Q: The target is L-dopachrome isomerase from Hexapoda: MPHFRIETNLPRTKVPQDFVSKAIPVLAKALGKPEQYCVVSVVPDLLMSFGGSTEPCAIANLMSIGSLGVEQNKKHAKVLFELVEKELGVPSDRMYITFQDEPTGNVGFKGTTFHAIFG

The starting nanobody is: QVQLQESGGGLVQPGGSLRLSCAASGRTSLGDGMGWFRQAPGKGREFVASIFAFDDITDYTDSVKGRFTISRDNAKNTMYLQMNNLKPEDTATYYCARGVLFSWNDDEENYQHWGQGTQVTVSS

Predicted starting complex, target first:
């Protein structure tokens, strides 16, 4: 159920083929969720400007059912900004991460919602 | 609120076995993570094993792999830790823990509810 989505103006050739698989254990550890329920995606080749500059930049969203909050997000931000800068080369001052806490009723899985599955 | 109560601790010889139980009362969900942690005298609390209530995804600290088995009985709202081939270094207070909203792993900060602990002593 956690999803880390990154949109960037980096060309596809600058996104390592193994980035999404390497990011899964990092995301799972940070949120305390099973790896099997984590999704990481990257959308490259976008028209994007950050502060009027088209140098490498990104906008990302972390959706999760729980494990988000003011103090938890500070810890998540530290981990995720470091991961993206190290693996994709996008500086931490040229990216935003939005945090989206969803109730179980707002996330679908197996043809239903997590609310229906877990009650 | 959920309340957790451990049982099954005791004194056992090296090589022996014990089975710990953690009964939950109050509101629980199949989306909860469940875990066992332990604390030896003079040490910090450390992860032992975890299980995800819905689909039996498990994890173990390396020192217990092959000797300990975590399991659950959702109908009885109870989690278990079967401890085989016990060693003196397994001596500790064992705590059960429960994490809400899919919170599950080896980090104790992801667990919001804790039992009071049960003592396991392995001594010749």
């Amino acid at each position: 159920m956690p999803h880390f989505r990154i949109e960037t103006n980096l060309p596809r050739t600058k996104v390592p083929q193994d980035f999404v698989s390497k990011a899964i254990p990092v995301l799972a550890k940070a949120l305390g969720k099973p790896e099997q329920y984590c999704v990481v995606s990257v959308v490259p080749d976008l028209l994007m400007s950050f502060g009027g500059s088209t140098e490498p930049c990104a906008i990302a969203n972390l959706m999760s059912i729980g494990s988000l909050g003011v103090e938890q997000n500070k810890k998540h931000a530290k981990v995720l900004f470091e991961l993206v800068e190290k693996e994709l080369g996008v500086p931490s001052d040229r990216m935003y991460i939005t945090f989206q806490d969803e109730p179980t009723g707002n996330v679908g899985f197996k043809g239903t919602t997590f609310h229906a599955i877990f009650g | 609120q959920v309340q957790l109560q451990e049982s099954g601790g005791g004194l056992v010889q090296p090589g022996g076995s014990l089975r710990l139980s953690c009964a939950a009362s109050g509101r629980t969900s199949l989306g909860d993570g469940m875990g066992w942690f332990r604390q030896a005298p003079g040490k910090g609390r450390e992860f032992v094993a975890s299980i995800f209530a819905f689909d039996d995804i498990t994890d173990y600290t390396d020192s217990v792999k092959g000797r300990f088995t975590i399991s659950r009985d959702n109908a009885k709202n109870t989690m278990y830790l079967q401890m085989n081939n016990l060693k003196p270094e397994d001596t500790a207070t064992y705590y059960c823990a429960r994490g809400v909203l899919f919170s599950w792993n080896d980090d104790e900060e992801n667990y919001q509810h804790w039992g009071q602990g049960t003592q396991v002593t392995v001594s010749s």

A: All structures and effects on binding discussed here are computed predictions, presumably reasonable guesses, rather than measured results.

Q: Numbering each chain sequentially, is the binder variant with p.Leu101Ile and p.Phe102Leu favourable for binding?

A: It is predicted to be neutral, neither favourable nor harmful. In CDR3, Ile101 keeps the backbone hydrogen bond to target Lys33 and trades contact with target Gly66 for Thr104 and Phe118. The smaller Leu102 still meets target Met1, Lys33 and Phe118 but loses Ile65 and Phe114. The gains may offset the losses. The starting sequence remains the working design.

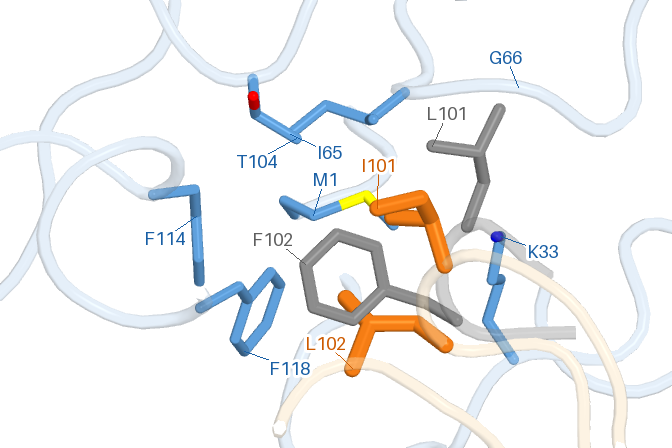
Binder mutations p.Leu101Ile and p.Phe102Leu, with old side chains gray, new ones orange, and target residues including Lys33, Ile65 and Phe118 blue. In every panel, a dashed line is a polar contact in that particular model; the text counts only contacts that most of the models share.

Q: Would p.Ser29Glu with p.Leu101Val disrupt binding?

A: Yes, predicted binding is weaker. In the working design, Ser29 in CDR1 hydrogen-bonds to the backbone of target Phe118, while binder Leu101 bonds through its backbone to target Lys33 and rests against Gly66. The variant cannot be placed reliably, so its contacts offer no explanation. Neither mutation is kept.

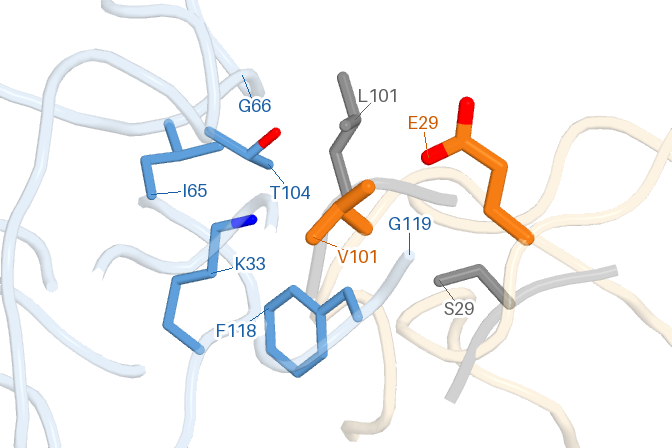
Mutations p.Ser29Glu and p.Leu101Val, with target Lys33, Gly66 and Phe118.

Q: Any binding penalty from p.Gly31Ile and p.Asp106Val?

A: Yes, a predicted penalty. Binder Gly31 in CDR1 only grazes target Phe118, while Asp106 in CDR3 forms a salt bridge with target Lys29. Isoleucine may restrict the loop, and valine cannot pair with a charge, but the new arrangement is too uncertain to establish a cause. The working design stays.

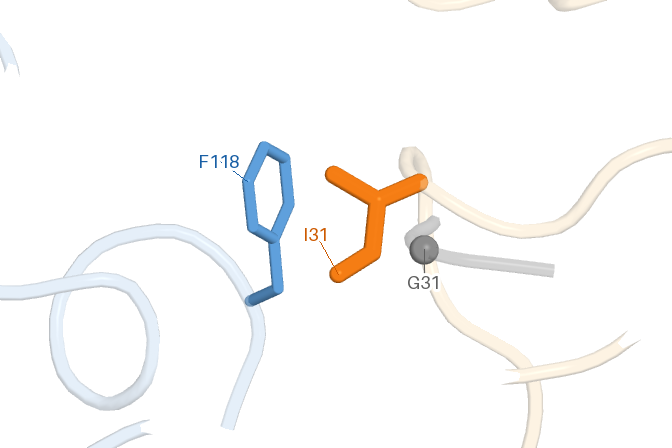
Mutation p.Gly31Ile, with target Phe118.

Q: Are p.Asp55Phe and p.Asp106Glu favourable together?

A: No, they are predicted to be strongly unfavourable. Binder Asp55 in CDR2 lies against target Tyr37 and hydrogen-bonds to it, a bond that a phenyl ring cannot replace. Glutamate at binder position 106 keeps the charge that pairs with target Lys29 but is longer. No dependable complex emerges to show which change matters, and both are dropped.

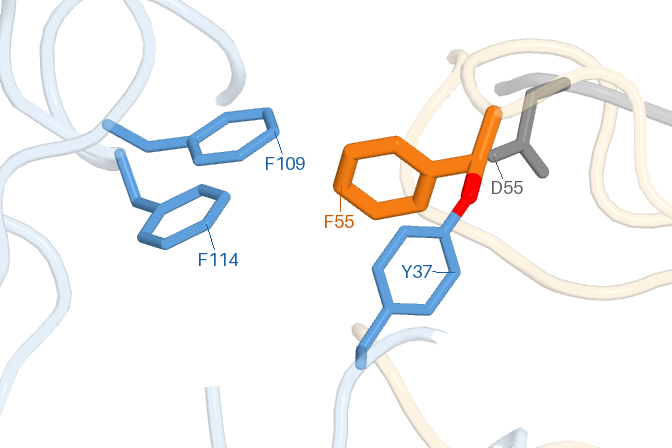
Mutation p.Asp55Phe, with target Tyr37, Phe109 and Phe114.

Q: Would p.Phe54Leu with p.Phe102Tyr disrupt binding?

A: No, the pair enhances predicted binding. In CDR2, Leu54 keeps contact with target Ile117 but gives up Phe118. Binder Tyr102 still lies against target Ile65 and Phe118, exchanges Met1 and Phe114 for Thr104, and now meets Lys33 through a backbone hydrogen bond.

Target Phe118 also gains a backbone bond with binder Leu30 and contact with binder Phe52, while binder Leu101 leaves target Gly66. The loops may simply fit better, though neither mutation can take sole credit. This becomes the working design.

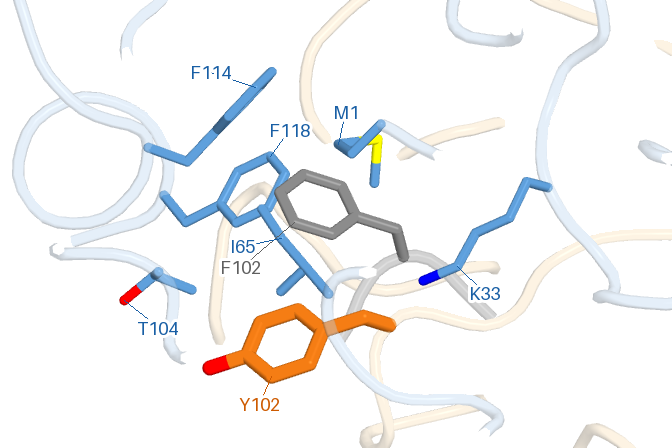
Mutation p.Phe102Tyr, with target Lys33, Ile65, Thr104 and Phe118.

Q: Any penalty from p.Gly99Thr, p.Leu101Pro and p.Asn110Phe?

A: None; the prediction is a bonus. All sit in CDR3. Where binder Asn110 only brushes target Gly32, Phe110 settles against Leu31 and Gly32. Binder position 99 has no lasting contact before or after, and Pro101 gives up leucine's faint touch on target Lys33 and Ser67.

Added hydrophobic contact and perhaps a stiffer loop seem to outweigh losing binder Phe52's contact with target Phe118 and binder Asp106's salt bridge. All three mutations are carried forward.

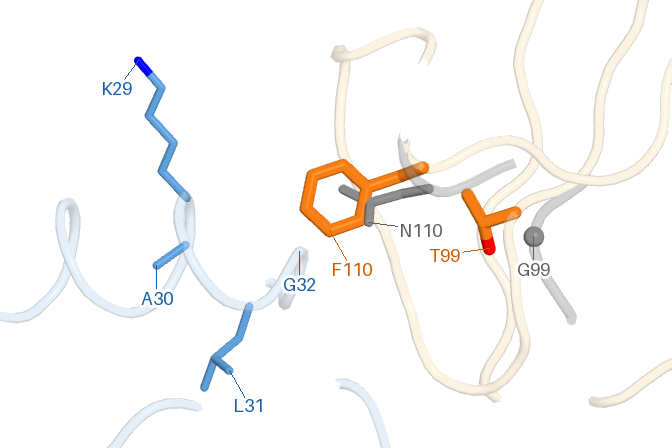
Mutations p.Gly99Thr and p.Asn110Phe, with target Lys29, Ala30, Leu31 and Gly32.

Q: Is the combination of p.Leu30Arg, p.Ala53Leu and p.Trp104Phe favourable?

A: Yes, it is predicted to be favourable. In CDR3, Phe104 retains tryptophan's backbone bonds with target Gly32 and Lys33 and its contact with Pro34, and also leans on Lys33. Binder Arg30 keeps the backbone bond with target Phe118 but loses leucine's packing, and position 53 in CDR2 still has no stable contact.

Binder Leu54 now reaches target Tyr37 and binder Asp106 regains its salt bridge, though binder Ser103 loses a hydrogen bond to target Ser67. The smaller ring may seat CDR3 better, but its effect is not isolated. All three join the working design.

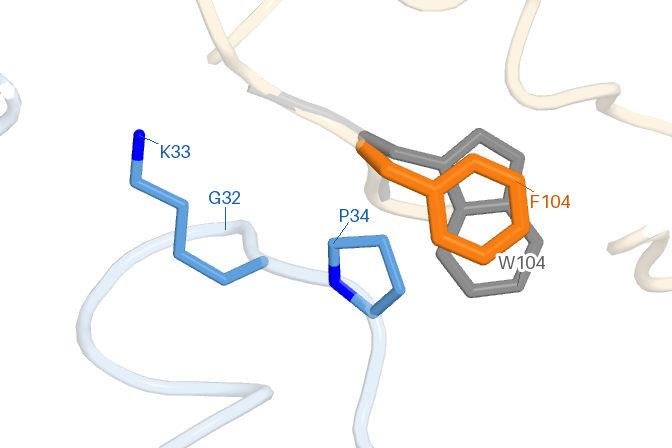
Mutation p.Trp104Phe, with target Gly32, Lys33 and Pro34.

Q: Would p.Ile57Thr, p.Tyr102Ile and p.Phe110Leu disrupt binding?

A: Yes, modelled binding is severely disrupted. In CDR2, Ile57 covers target Pro34, Gln36 and Tyr37, whereas threonine only hydrogen-bonds to Gln36. Binder Ile102 loses target Thr104, and binder Leu110 loses target Leu31, merely skimming Gly32 and Gln72. New contacts from binder Phe52 to target Met1 and binder Asp55 to target Gln36 apparently cannot repay the lost packing. The working design is unchanged.

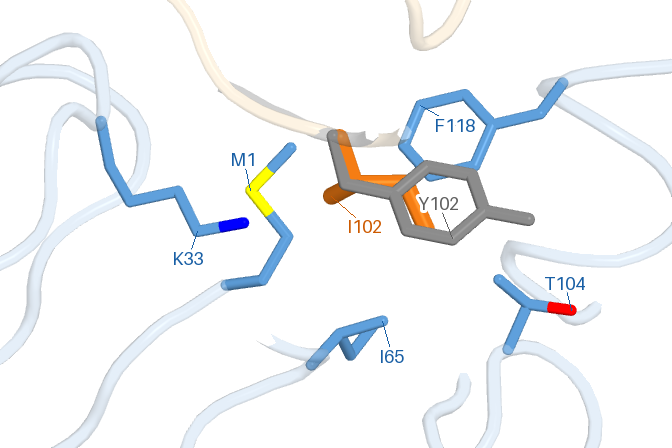
Mutation p.Tyr102Ile, with target Lys33, Ile65, Thr104 and Phe118.

Q: Any binding penalty from p.Asp55Phe, p.Ser103Met and p.Phe104Tyr?

A: Yes, a large predicted penalty. Binder Asp55 hydrogen-bonds to target Tyr37, and Ser103 in CDR3 to the backbone of target Gly32; their replacements lack those polar groups. Binder Tyr104 adds a hydroxyl to the ring that meets target Lys33 and Pro34. The variant has no trustworthy placement. Both variants containing p.Asp55Phe fare very poorly, which casts suspicion on it without isolating it. Nothing is kept.

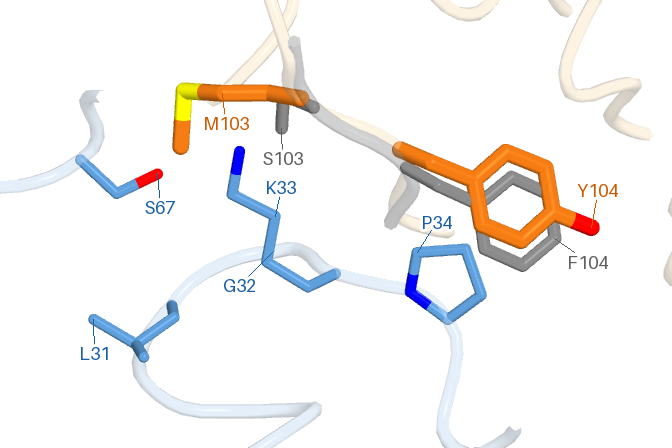
Mutations p.Ser103Met and p.Phe104Tyr, with target Gly32, Lys33, Pro34 and Ser67.

Q: Are p.Phe52Trp, p.Ile57Gln and p.Asp106Ser favourable for binding?

A: No, the prediction is unfavourable. In CDR2, Trp52 touches target Pro34 and Tyr37 just as phenylalanine does. Binder Gln57 swaps isoleucine's packing for a hydrogen bond to target Gln36, and binder Ser106 loses the salt bridge to target Lys29. Binder Leu54 also leaves target Tyr37 and Phe118, and binder Asp55 loses its hydrogen bond, suggesting that CDR2 sits less snugly. The working design stays.

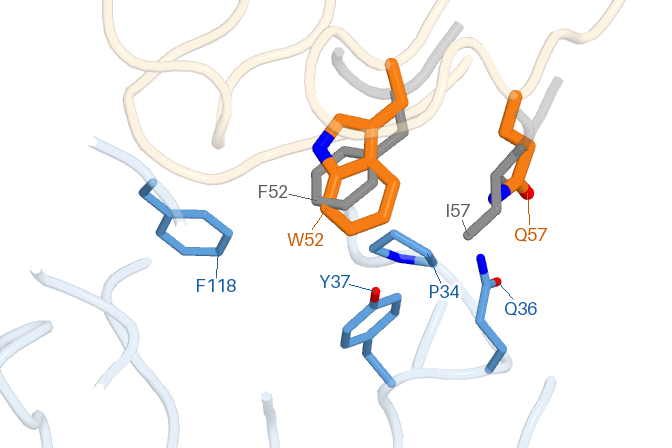
Mutations p.Phe52Trp and p.Ile57Gln, with target Pro34, Gln36 and Tyr37.

Q: Would p.Tyr102Phe with p.Phe110Asn disrupt binding?

A: Yes, binding is expected to weaken. Binder Phe102 keeps tyrosine's contacts with target Lys33, Ile65, Thr104 and Phe118, but binder Asn110 lets go of target Leu31 and Gly32. Hydrogen bonds also vanish from binder Ser29, Phe104 and Asn105 to target Phe118, Lys33 and Lys29, respectively. The contacts point more toward the missing ring than the missing hydroxyl, though either could contribute. Neither reversion is kept.

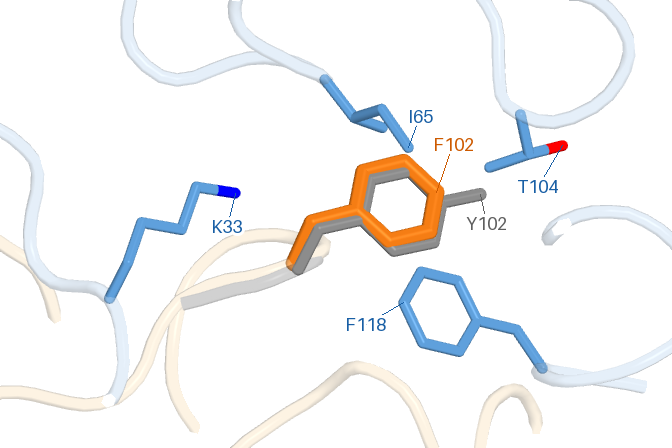
Mutation p.Tyr102Phe, with target Lys33, Ile65, Thr104 and Phe118.

Q: Any penalty from p.Tyr102Phe, p.Phe104Leu and p.Phe110Ala?

A: Yes, a heavy one is predicted. Here binder Phe102 keeps its backbone bond but shifts from target Ile65, Thr104 and Phe118 to Met1, Lys33 and Pro34. Binder Leu104 retains only the backbone bond with target Gly32, and binder Ala110 has no lasting contact.

Binder Leu54 and Ile57 lose target Tyr37, and binder Asn105 loses its hydrogen bond. Binder Arg30 and Pro101 gain contacts with target Ile117 and Gly66, respectively, but these seem a poor substitute for the aromatic rings. The variant is set aside.

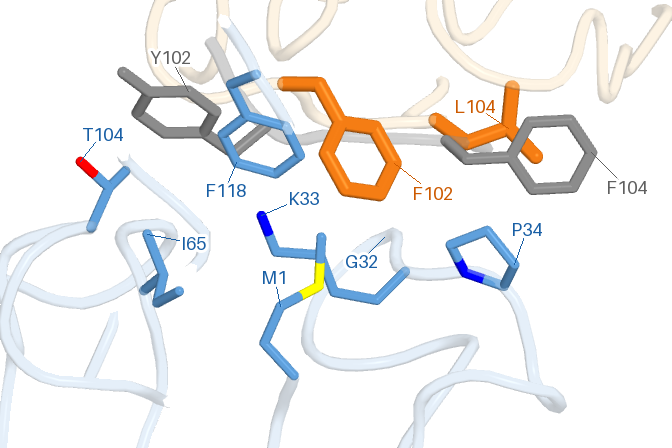
Mutations p.Tyr102Phe and p.Phe104Leu, with target Met1, Lys33, Pro34, Ile65 and Phe118.

Q: Is a variant with p.Ser29Thr, p.Ile57Val and p.Asn105Arg favourable?

A: No, it is computed to be strongly unfavourable. Binder Thr29 preserves the bond to target Phe118, but the shorter Val57 loses its packing on target Pro34 and Tyr37 and scarcely reaches Gln36. In CDR3, Arg105 keeps asparagine's contacts with target Lys29 and Gly32 and adds packing against Lys29.

Meanwhile, binder Phe104 loses its backbone bond with target Lys33, and binder Asp106 its salt bridge. Reduced CDR2 packing and a positive charge beside target Lys29 are both plausible costs. The working design holds.

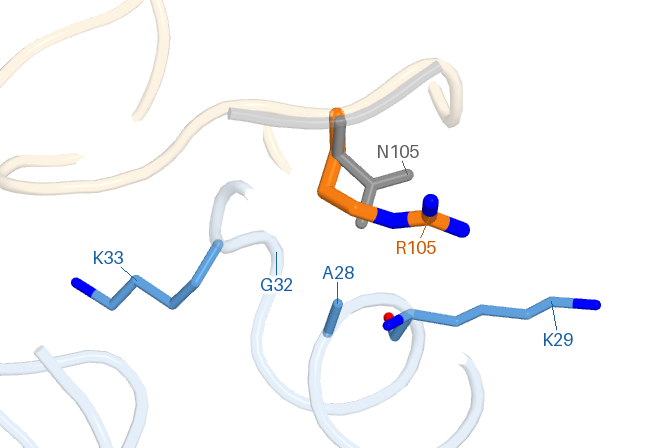
Mutation p.Asn105Arg, with target Ala28, Lys29, Gly32 and Lys33.

Q: Would p.Ser29Gly, p.Gly31Asn and p.Phe104Asp disrupt binding?

A: Yes, predicted binding falls sharply. Binder Gly29 lacks the hydroxyl that bonds to target Phe118, and binder Asn31 adds bulk where glycine grazes that residue. Binder Asp104 replaces the ring against target Lys33 and Pro34 with a charge that may be costly to bury. These are inferences, since the variant's position on the target is unresolved. None is adopted.

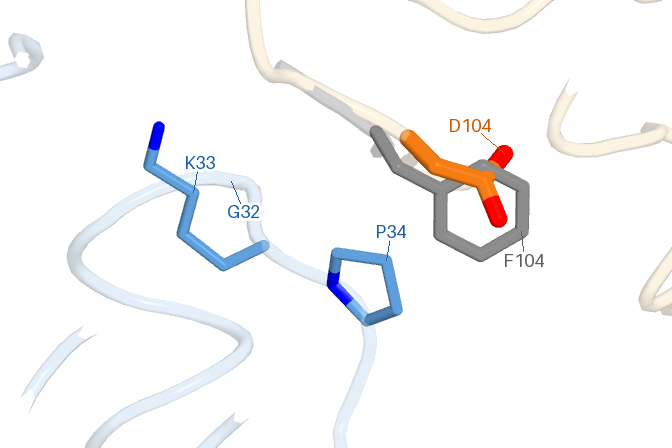
Mutation p.Phe104Asp, with target Gly32, Lys33 and Pro34.

Q: Any binding penalty from p.Arg30Val and p.Leu54Tyr?

A: None is predicted, and no bonus either. Binder Val30 keeps the backbone bond with target Phe118 and adds packing there, as binder Phe52 also comes into contact. Binder Tyr54 holds target Ile117 and Phe118 while exchanging Tyr37 for a hydrogen bond to target Lys110. The added contacts bring no clear gain, suggesting that these positions tolerate some variety. The working design stays.

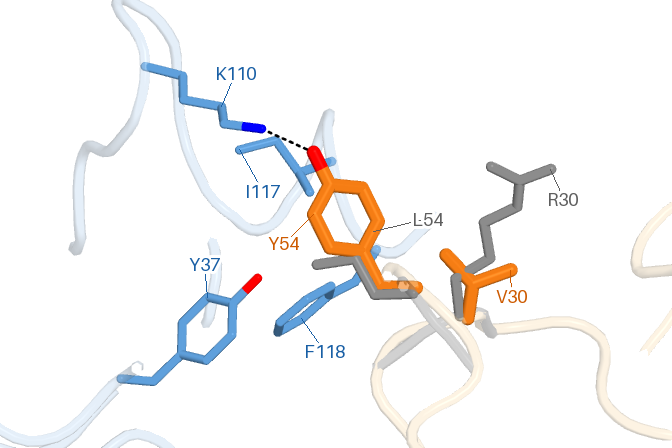
Mutations p.Arg30Val and p.Leu54Tyr, with target Tyr37, Lys110, Ile117 and Phe118.

Q: Which design is best overall?

A: The working design carrying p.Leu30Arg, p.Ala53Leu, p.Phe54Leu, p.Gly99Thr, p.Leu101Pro, p.Phe102Tyr, p.Trp104Phe and p.Asn110Phe. It is predicted to bind far better than the start, with a confidently modelled interface.

Its sequence is: QVQLQESGGGLVQPGGSLRLSCAASGRTSRGDGMGWFRQAPGKGREFVASIFLLDDITDYTDSVKGRFTISRDNAKNTMYLQMNNLKPEDTATYYCARTVPYSFNDDEEFYQHWGQGTQVTVSS

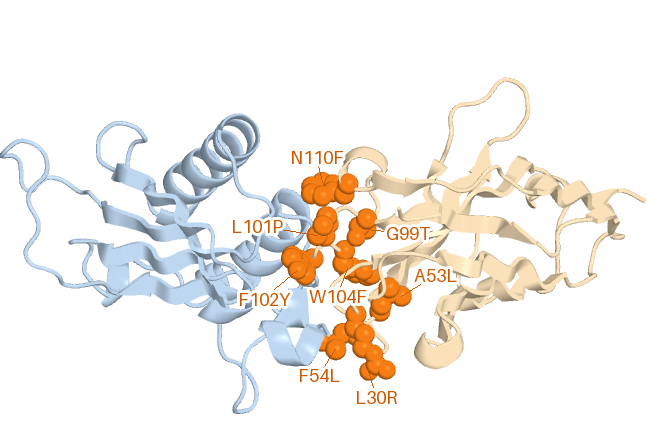
The whole final complex, with the target pale blue, the binder pale orange, and side chains that differ from the start as orange spheres.

Q: What does this target want from a binder?

A: The predictions favour aromatic rings in CDR3: Tyr102 against target Ile65, Thr104 and Phe118, binder Phe104 against target Lys33 and Pro34, and binder Phe110 against target Leu31 and Gly32. Binder residues 102 to 105 also hydrogen-bond along target Lys29, Gly32 and Lys33. The binder's acidic Asp106 and Glu109 pair with target Lys29 and Lys75, although one variant improves without the Asp106 bridge.

In CDR2, they favour hydrophobic Phe52, Leu54 and Ile57 around target Pro34 and Tyr37, with binder Asp55 supplying a hydrogen bond. In CDR1, Ser29 and the backbone of residue 30 hold target Phe118. Binder positions 30 and 54 appear to allow some choice of side chain.

The predictions disfavour variants that shorten binder Ile57 or make it polar, put phenylalanine at 55, or remove the ring at 104 or 110. Because every variant combines mutations, these preferences are inferred from patterns across variants.